# Nanobody mutations at a site on adenylate kinase

An arginine on one helix of adenylate kinase, the enzyme that interconverts adenine nucleotides, meets both an acidic and a basic side chain of the starting nanobody.

Target sequence: MILVFLGPPGAGKGTQAKRLAKEKGFVHISTGDILREAVQKGTPLGKKAKEYMERGELVPDDLIIALIEEVFPKHGNVIFDGFPRTVKQAEALDEMLEKKGLKVDHVLLFEVPDEVVIERLSGRRINPETGEVYHVKYNPPPPGVKVIQREDDKPEVIKKRLEVYREQTAPLIEYYKKKGILRIIDASKPVEEVYRQVLEVIGDGN

Starting nanobody: DVQLQESGGGLVQAGGSLRLSCAASGSIFIFDTVGWWRQAPGKEREFVARISFEVGTELADSVKGRFTISIDSAENTLALQMNRLKPEDTAVYYCFAQRDIAYWGQGTQVTVSS

Structure prediction before any mutation:
Amino acid sequence: MILVFLGPPGAGKGTQAKRLAKEKGFVHISTGDILREAVQKGTPLGKKAKEYMERGELVPDDLIIALIEEVFPKHGNVIFDGFPRTVKQAEALDEMLEKKGLKVDHVLLFEVPDEVVIERLSGRRINPETGEVYHVKYNPPPPGVKVIQREDDKPEVIKKRLEVYREQTAPLIEYYKKKGILRIIDASKPVEEVYRQVLEVIGDGN
Amino acid sequence: DVQLQESGGGLVQAGGSLRLSCAASGSIFIFDTVGWWRQAPGKEREFVARISFEVGTELADSVKGRFTISIDSAENTLALQMNRLKPEDTAVYYCFAQRDIAYWGQGTQVTVSS
């Protein structure tokens, strides 16, 4: 079973992907993780990707697909997270899978109202020493704990990130909707309820 | 913990150039985003430049065309090449690196004399 997770920043899709990977044995394919691992290992493809990354350039789609193929399992279930982000990338992924006799089975779109995203991210605080994450309303830091706010968690930056997300993702959502594989997840719900919805989509709710 | 240390600051005349470096205690490539912020006296810290490995390079409008951000993988350092410096560029420059959380350096002073 091949899954694609889509959603705006603050939707919690990475948390759900990691949990599904751990509990149901899905291979979690994150483009950030693949890039970091390939560069650290110094593979031929990792060395090519590193050249782009050093210059602050985007790694080309054909190189990303090749890196994905290096880690793609022979058997079992896969979650794609952070890729594809464009229709062109989605078409490249479909071509790669077709060569293996596979297809994307479900695209899970993690939907959340903009107001909820702004609240979740703008209230987020991080202990820079431990990495612990707090929220000024829902999980405040203990007294005396030093915390910081990410630069991209400021409300005006979040609004811009959401605008960019919608502009870039709308064609991709339409692409997958036209294929009949788009599934909506209500990501405004608590983490356990969101996971239950994910399990229902993949047919593991028995 | 990740440690970040800036170097290369100093005094330079307007129109001159400086190259800042930021050394990381671990591989720079483990992060999602690396970059530079600055703080002038009496002002809030402001964004200068960043590399986001999945998105690309972003520069503040005030430095576009003058500053270049890059990584020297042999030295495991983040670099900021600053050309055609102006007195307005006078600030403490902070390196940052982010994955789940952000790490900050101690800062390096850049002073541009007129």

All structures and outcomes here are computational, predicted by a model and not measured in the lab. Numbering runs sequentially along each chain, without an antibody scheme.

That arginine is the target's Arg36. It forms a salt bridge with binder Asp32 and lies against binder Arg99, which pairs with target Asp33. Each round mutates the binder and is compared with the parent, the best design so far.

## Phe29 to Leu, Ile30 to Ser

This CDR1 pair is expected to reduce affinity. In the parent, Phe29 rests on target Val39, Lys50, Met53 and Glu54, while Ile30 only grazes the surface. Leucine may cover that patch less well, but the variant has no reliable pose to check.

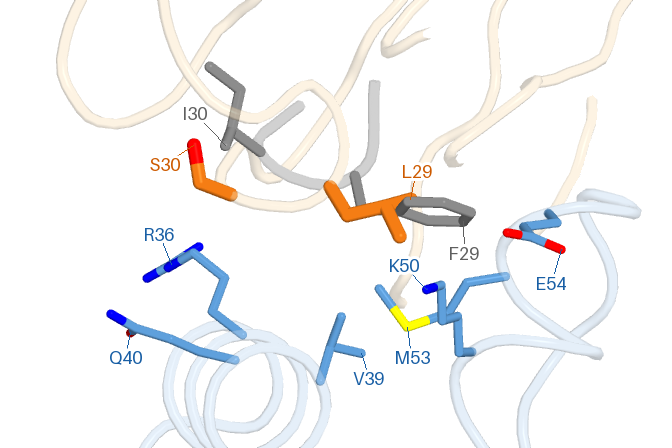
Phe29 to Leu and Ile30 to Ser near target Arg36, Val39 and Met53, with old side chains gray, new ones orange and target residues blue. Dashes in these pictures mark polar contacts in a single prediction; the text counts only contacts that most of the models share.

## Phe53 to Met, Ile101 to Lys

The calculation disfavors these mutations. Binder Phe53 in CDR2 sits against target Met53, and Ile101 in CDR3 against target Gly131. Trading a ring for a flexible chain and adding a charge could each weaken nonpolar packing, though the new placement is uncertain.

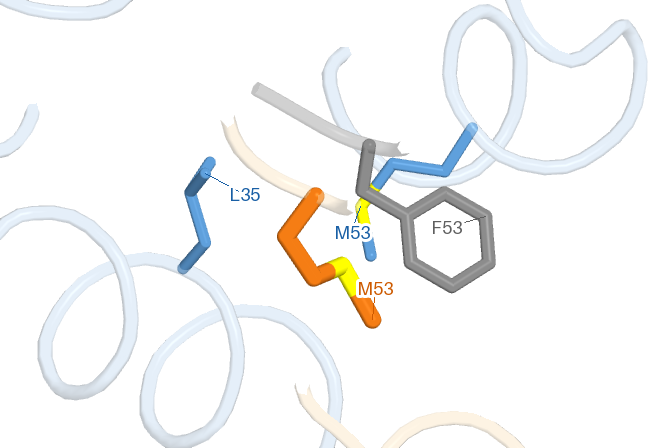
Phe53 to Met beside target Leu35 and Met53.

## Arg50 to Ser, Arg99 to Lys

A large reduction in affinity is expected, and no dependable pose emerges. Arg50 in CDR2 has no stable target contact, whereas Arg99 in CDR3 bridges to target Asp33. Lysine keeps the charge but lacks the flat guanidinium group, which may matter beside target Arg36.

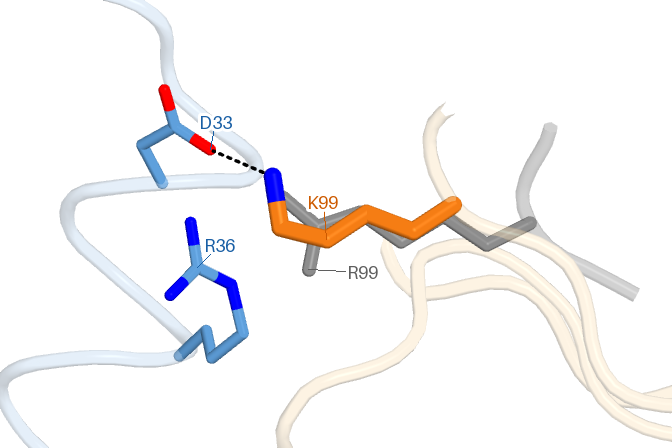
Arg99 to Lys with target Asp33 and Arg36.

## Thr57 to His, Arg99 to Leu

The pair is strongly disfavored by the calculation, leaving the complex ill defined. Thr57 in CDR2 hydrogen-bonds to the backbone of target Gly56, where histidine may fit poorly. Leucine cannot replace the salt bridge to target Asp33.

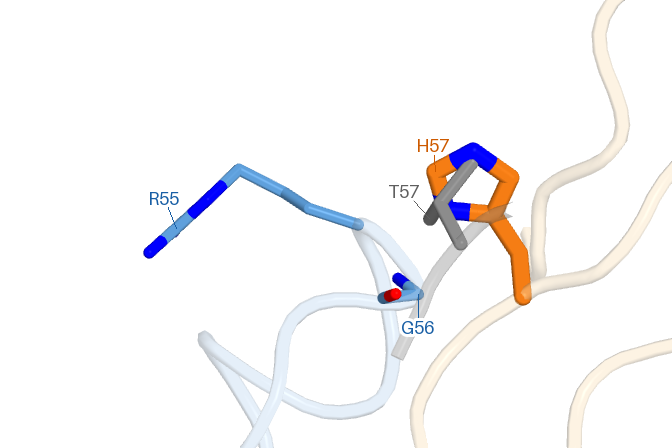
Thr57 to His near target Arg55 and Gly56.

## Glu54 to Ile, Val55 to Arg

These CDR2 mutations are expected to enhance affinity, and the variant becomes the parent. Binder Glu54 touches target Gly32 and forms a salt bridge with target Arg85. Isoleucine gives these up, keeps the backbone hydrogen bond to Arg85 and packs against target Thr31. The new arginine also lies near Arg85, a like charge, so the contacts do not readily explain the gain.

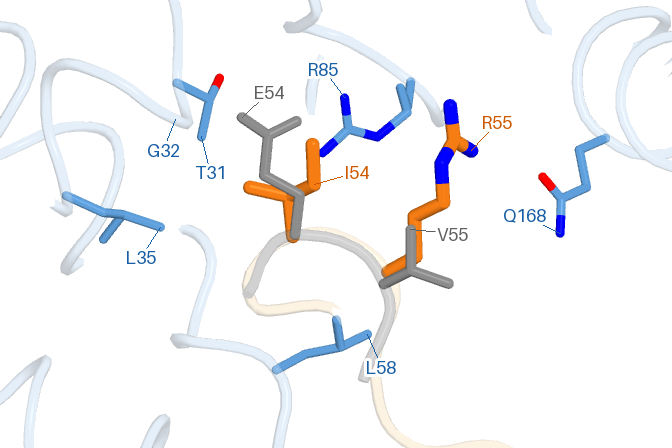
Glu54 to Ile and Val55 to Arg around target Thr31, Gly32, Leu58 and Arg85.

## Phe53 to Leu, Arg99 to Asp

Affinity is expected to fall sharply. Leucine removes the ring that meets target Met53, and aspartate puts a negative charge where target Asp33 had a positive partner. Repulsion is plausible, but there is no trustworthy pose to show it.

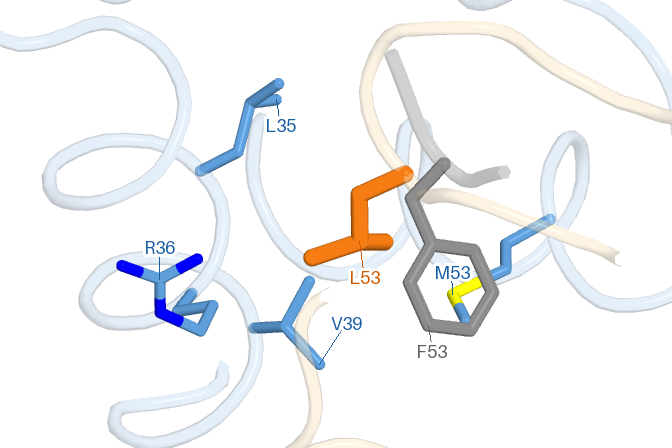
Phe53 to Leu among target Leu35, Arg36, Val39 and Met53.

## Ile30 to Trp, Asp100 to Tyr

The calculation finds little difference, so the parent stays. Tryptophan, like isoleucine, only brushes target Arg36. Tyrosine in CDR3 loses the backbone hydrogen bond to target Arg150, and binder Ile54 loses its bond to target Arg85. Neither bond seems essential.

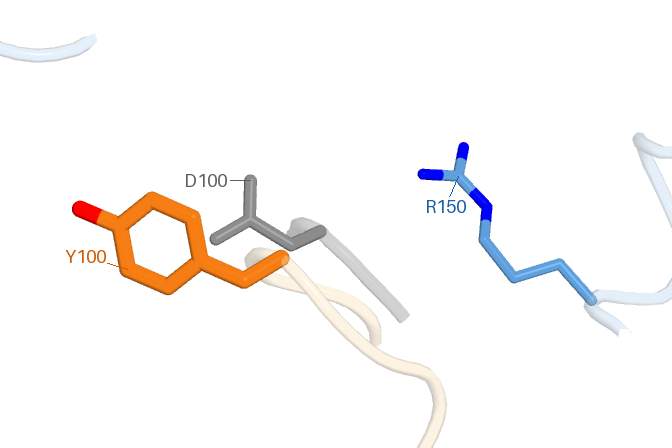
Asp100 to Tyr near target Arg150.

## Thr57 to Ile, Gln98 to Ser

This combination is heavily disfavored, with no reliable placement. Isoleucine keeps threonine's branching but lacks the hydroxyl that can bond to target Gly56. Serine in CDR3 may be too short to retain glutamine's hydrogen bond to target Asp152.

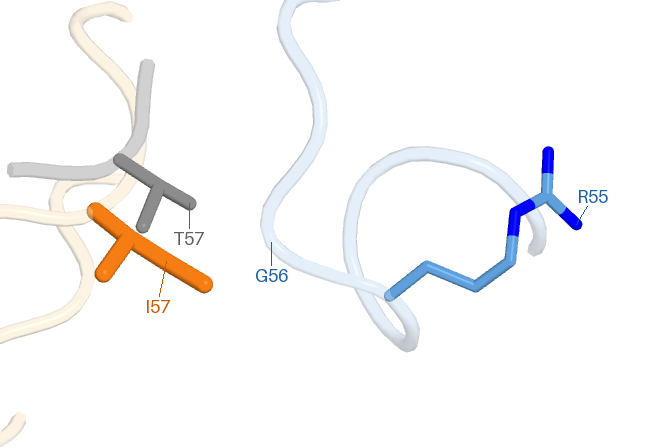
Thr57 to Ile beside target Arg55 and Gly56.

## Asp32 to Leu, Arg99 to Tyr

Together these are expected to reduce affinity greatly. They remove the charges from both CDR1's salt bridge to target Arg36 and CDR3's to target Asp33. That may be why the model cannot settle on a pose.

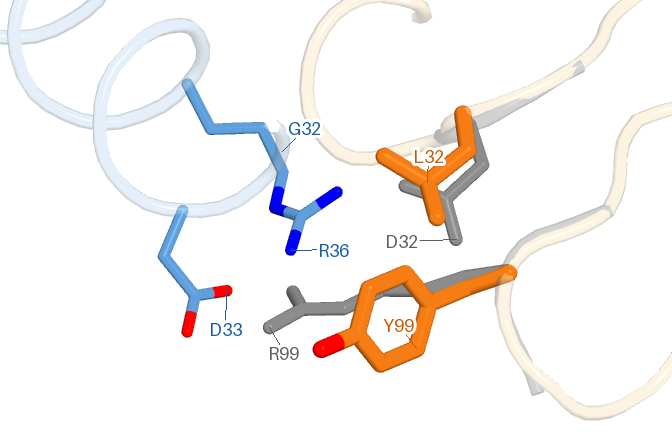
Asp32 to Leu and Arg99 to Tyr, overlaid on the earlier pose near target Gly32, Asp33 and Arg36.

## Thr57 to Tyr, Arg99 to Leu

The calculation strongly disfavors this variant and cannot position it with confidence. A bulky ring replaces the threonine bonded to target Gly56, and target Asp33 again loses its charged partner. Either could be responsible.

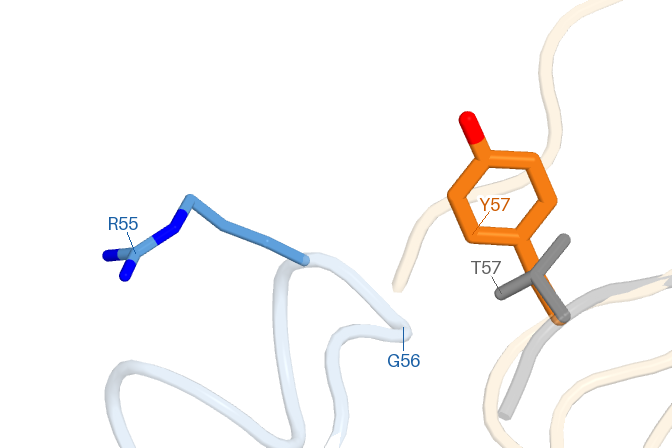
Thr57 to Tyr, overlaid on the earlier pose by target Arg55 and Gly56.

## Ile54 to Ser, Arg55 to Gly

Expected affinity drops steeply, and the pose becomes uncertain. Serine offers less surface to target Thr31, while glycine removes the side chain near target Arg85 and may loosen CDR2. Relieving that like-charge contact is evidently not enough.

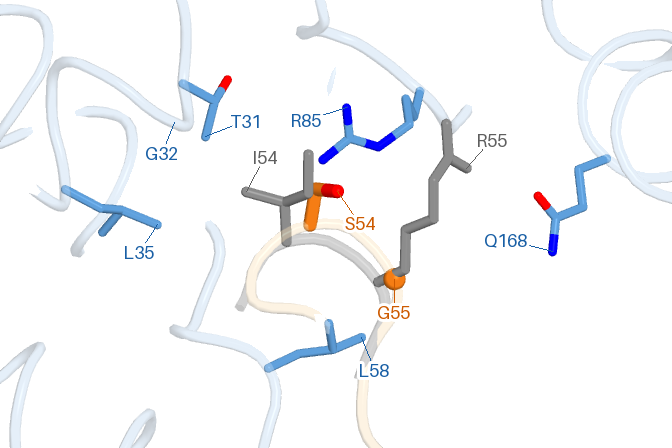
Ile54 to Ser and Arg55 to Gly, overlaid on the earlier pose near target Thr31, Gly32 and Arg85.

## Ser52 to Asp, Ile54 to Glu

Affinity is expected to stay about the same, and the parent is retained. Position 52 in CDR2 makes no lasting contact either way. The restored glutamate hydrogen-bonds to target Thr31 and Gly32 and regains its salt bridge with Arg85. This hints that binder Arg55 matters more than Ile54, though Asp52 clouds the comparison.

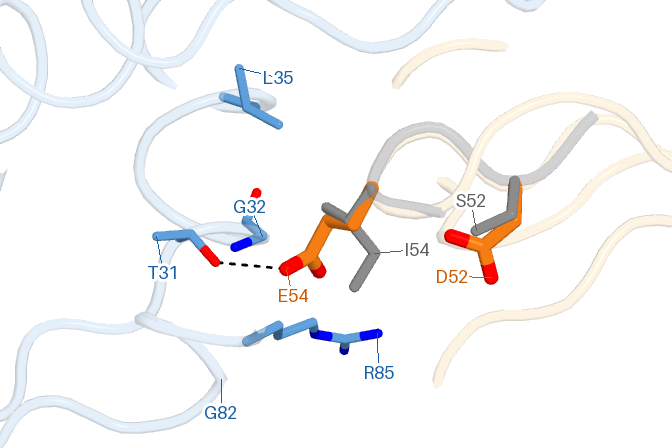
Ile54 to Glu and Ser52 to Asp near target Thr31, Gly32 and Arg85.

## Phe29 to Leu, Phe31 to Val

Removing both CDR1 rings is strongly disfavored and yields no dependable pose. Phe31 scarcely reaches target Arg36, but may support the loop. Both variants carrying Leu29 fare poorly, suggesting that the patch around target Val39 prefers phenylalanine.

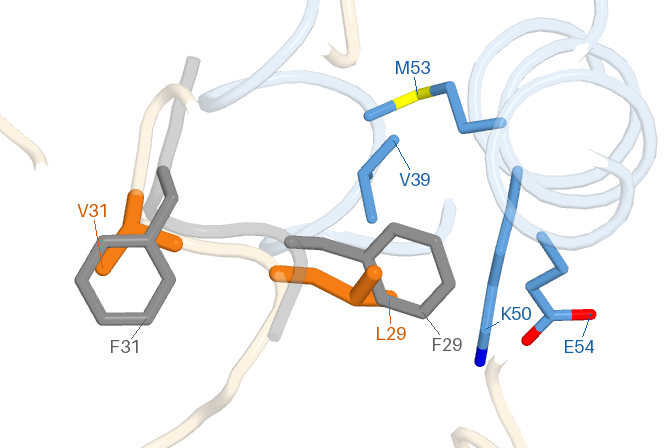
Phe29 to Leu and Phe31 to Val, with target Val39, Lys50, Met53 and Glu54.

## Ile30 to Lys, Gln98 to Glu

The calculation favors this pair, and both mutations are carried forward. Lys30 remains at the fringe of target Arg36. Glu98 exchanges a hydrogen bond with target Asp152 for a salt bridge with target Arg150, and binder Ala102 gains packing on target Ile126. The new charge pair is a plausible, though not isolated, cause.

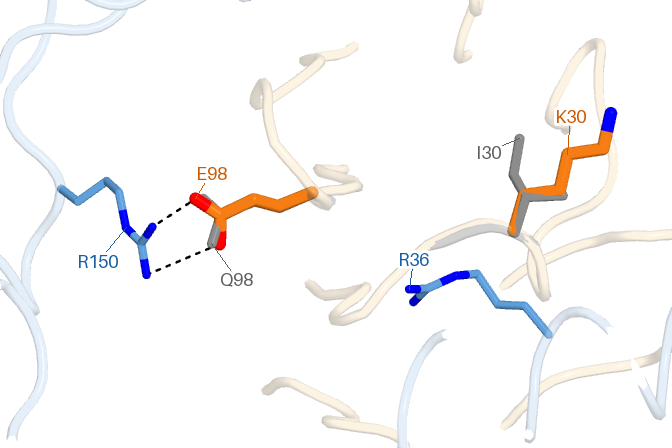
Gln98 to Glu and Ile30 to Lys near target Arg150 and Arg36, with the old binder overlaid on the new pose.

## Ile51 to Val, Ala102 to Asp

These mutations are expected to reduce affinity. Valine in CDR2 still touches target Gly56. Aspartate in CDR3 keeps alanine's contacts with target Ile126 and Gly131 and adds a salt bridge to Arg150. The contacts leave the loss unexplained, although stripping water from a carboxylate can cost more than a bridge returns.

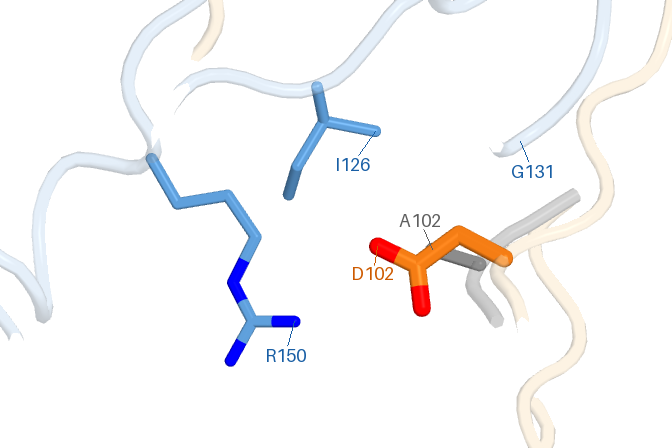
Ala102 to Asp with target Ile126, Gly131 and Arg150.

## Ile51 to Tyr, Asp100 to Asn

The variant is disfavored by the calculation. Tyrosine extends beyond target Gly56 to Met53 and Glu57, bonding to the latter's backbone, while position 100 stays peripheral. Binder Phe53 gains packing, but binder Trp37 and Ile54 lose contact with target Arg150 and Thr31, respectively. The larger ring may shift the fit.

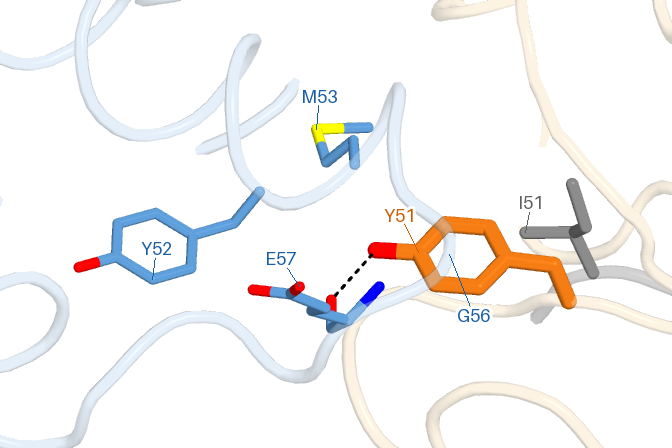
Ile51 to Tyr among target Tyr52, Met53, Gly56 and Glu57.

## Glu58 to Ala, Ala102 to Ser

Enhanced affinity is expected, making this the new parent. Position 58 in CDR2 has no steady contact before or after, and serine only skims target Ile126 and Gly131, where alanine made closer contact. Binder Arg55 takes over the salt bridge to target Asp152 from Arg50, despite nearing target Arg150. Framework Trp37 moves from target Glu151 to Ile148. The benefit may come from this rearrangement.

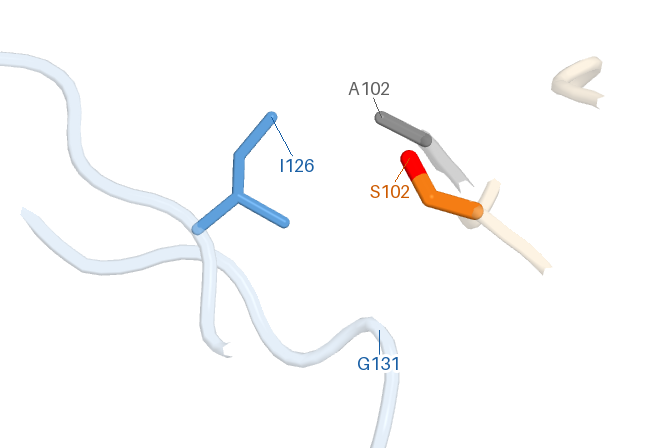
Ala102 to Ser beside target Ile126 and Gly131.

## Ser52 to Lys, Thr57 to Ala

The calculation disfavors these mutations, so the parent stands. Lysine gains a salt bridge to target Asp152, close to positively charged Arg150, while binder Arg55 loses its own and Trp37 leaves target Ile148. Alanine meets target Gly56 through packing and a backbone bond but has no hydroxyl. The lysine may merely displace an existing partner.

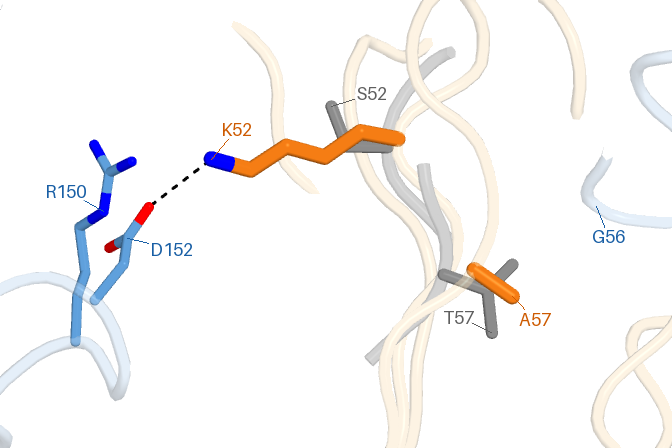
Thr57 to Ala and Ser52 to Lys with target Gly56, Arg150 and Asp152.

## The resulting design

The best design carries Ile30 to Lys, Glu54 to Ile, Val55 to Arg, Glu58 to Ala, Gln98 to Glu and Ala102 to Ser. The calculation favors it strongly over the start and models its interface with confidence.

Final nanobody: DVQLQESGGGLVQAGGSLRLSCAASGSIFKFDTVGWWRQAPGKEREFVARISFIRGTALADSVKGRFTISIDSAENTLALQMNRLKPEDTAVYYCFAERDISYWGQGTQVTVSS

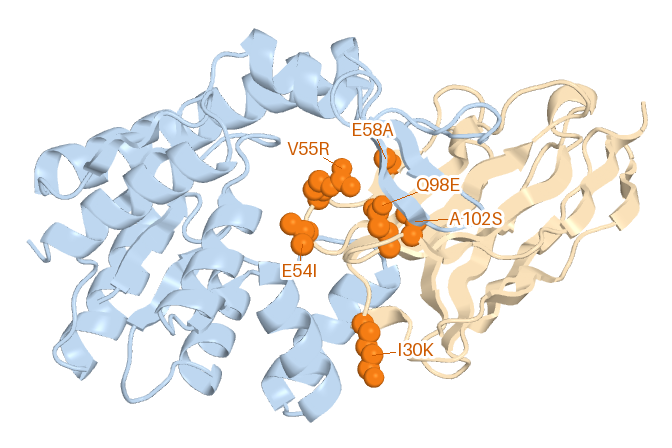
The whole final complex, with the target pale blue, the binder pale orange and side chains that differ from the start as orange spheres.

## What this target wants

All mutations came in pairs, so preferences at single positions are inferences. On the target's helices, the predictions favor binder Phe29 over Val39 and Met53, Phe53 against Met53, Asp32 opposite Arg36, and Arg99 opposite Asp33. Every variant replacing Arg99, even with lysine, is strongly disfavored. Beside target Gly56, they favor keeping binder Ile51 and the small hydroxyl-bearing Thr57.

Along the target loop from Ile148 to Asp152, the favored design matches charges: binder Glu98 with Arg150, Arg50 with Glu151, and Arg55 with Asp152. Framework Trp37 and Trp104 supply aromatic packing on target Ile148.

Binder position 30 appears tolerant, and position 54 accommodates isoleucine or glutamate. The predictions argue against removing the phenylalanine rings, cutting back positions 54 and 55 together, or adding bulk and charge simply to make more contacts.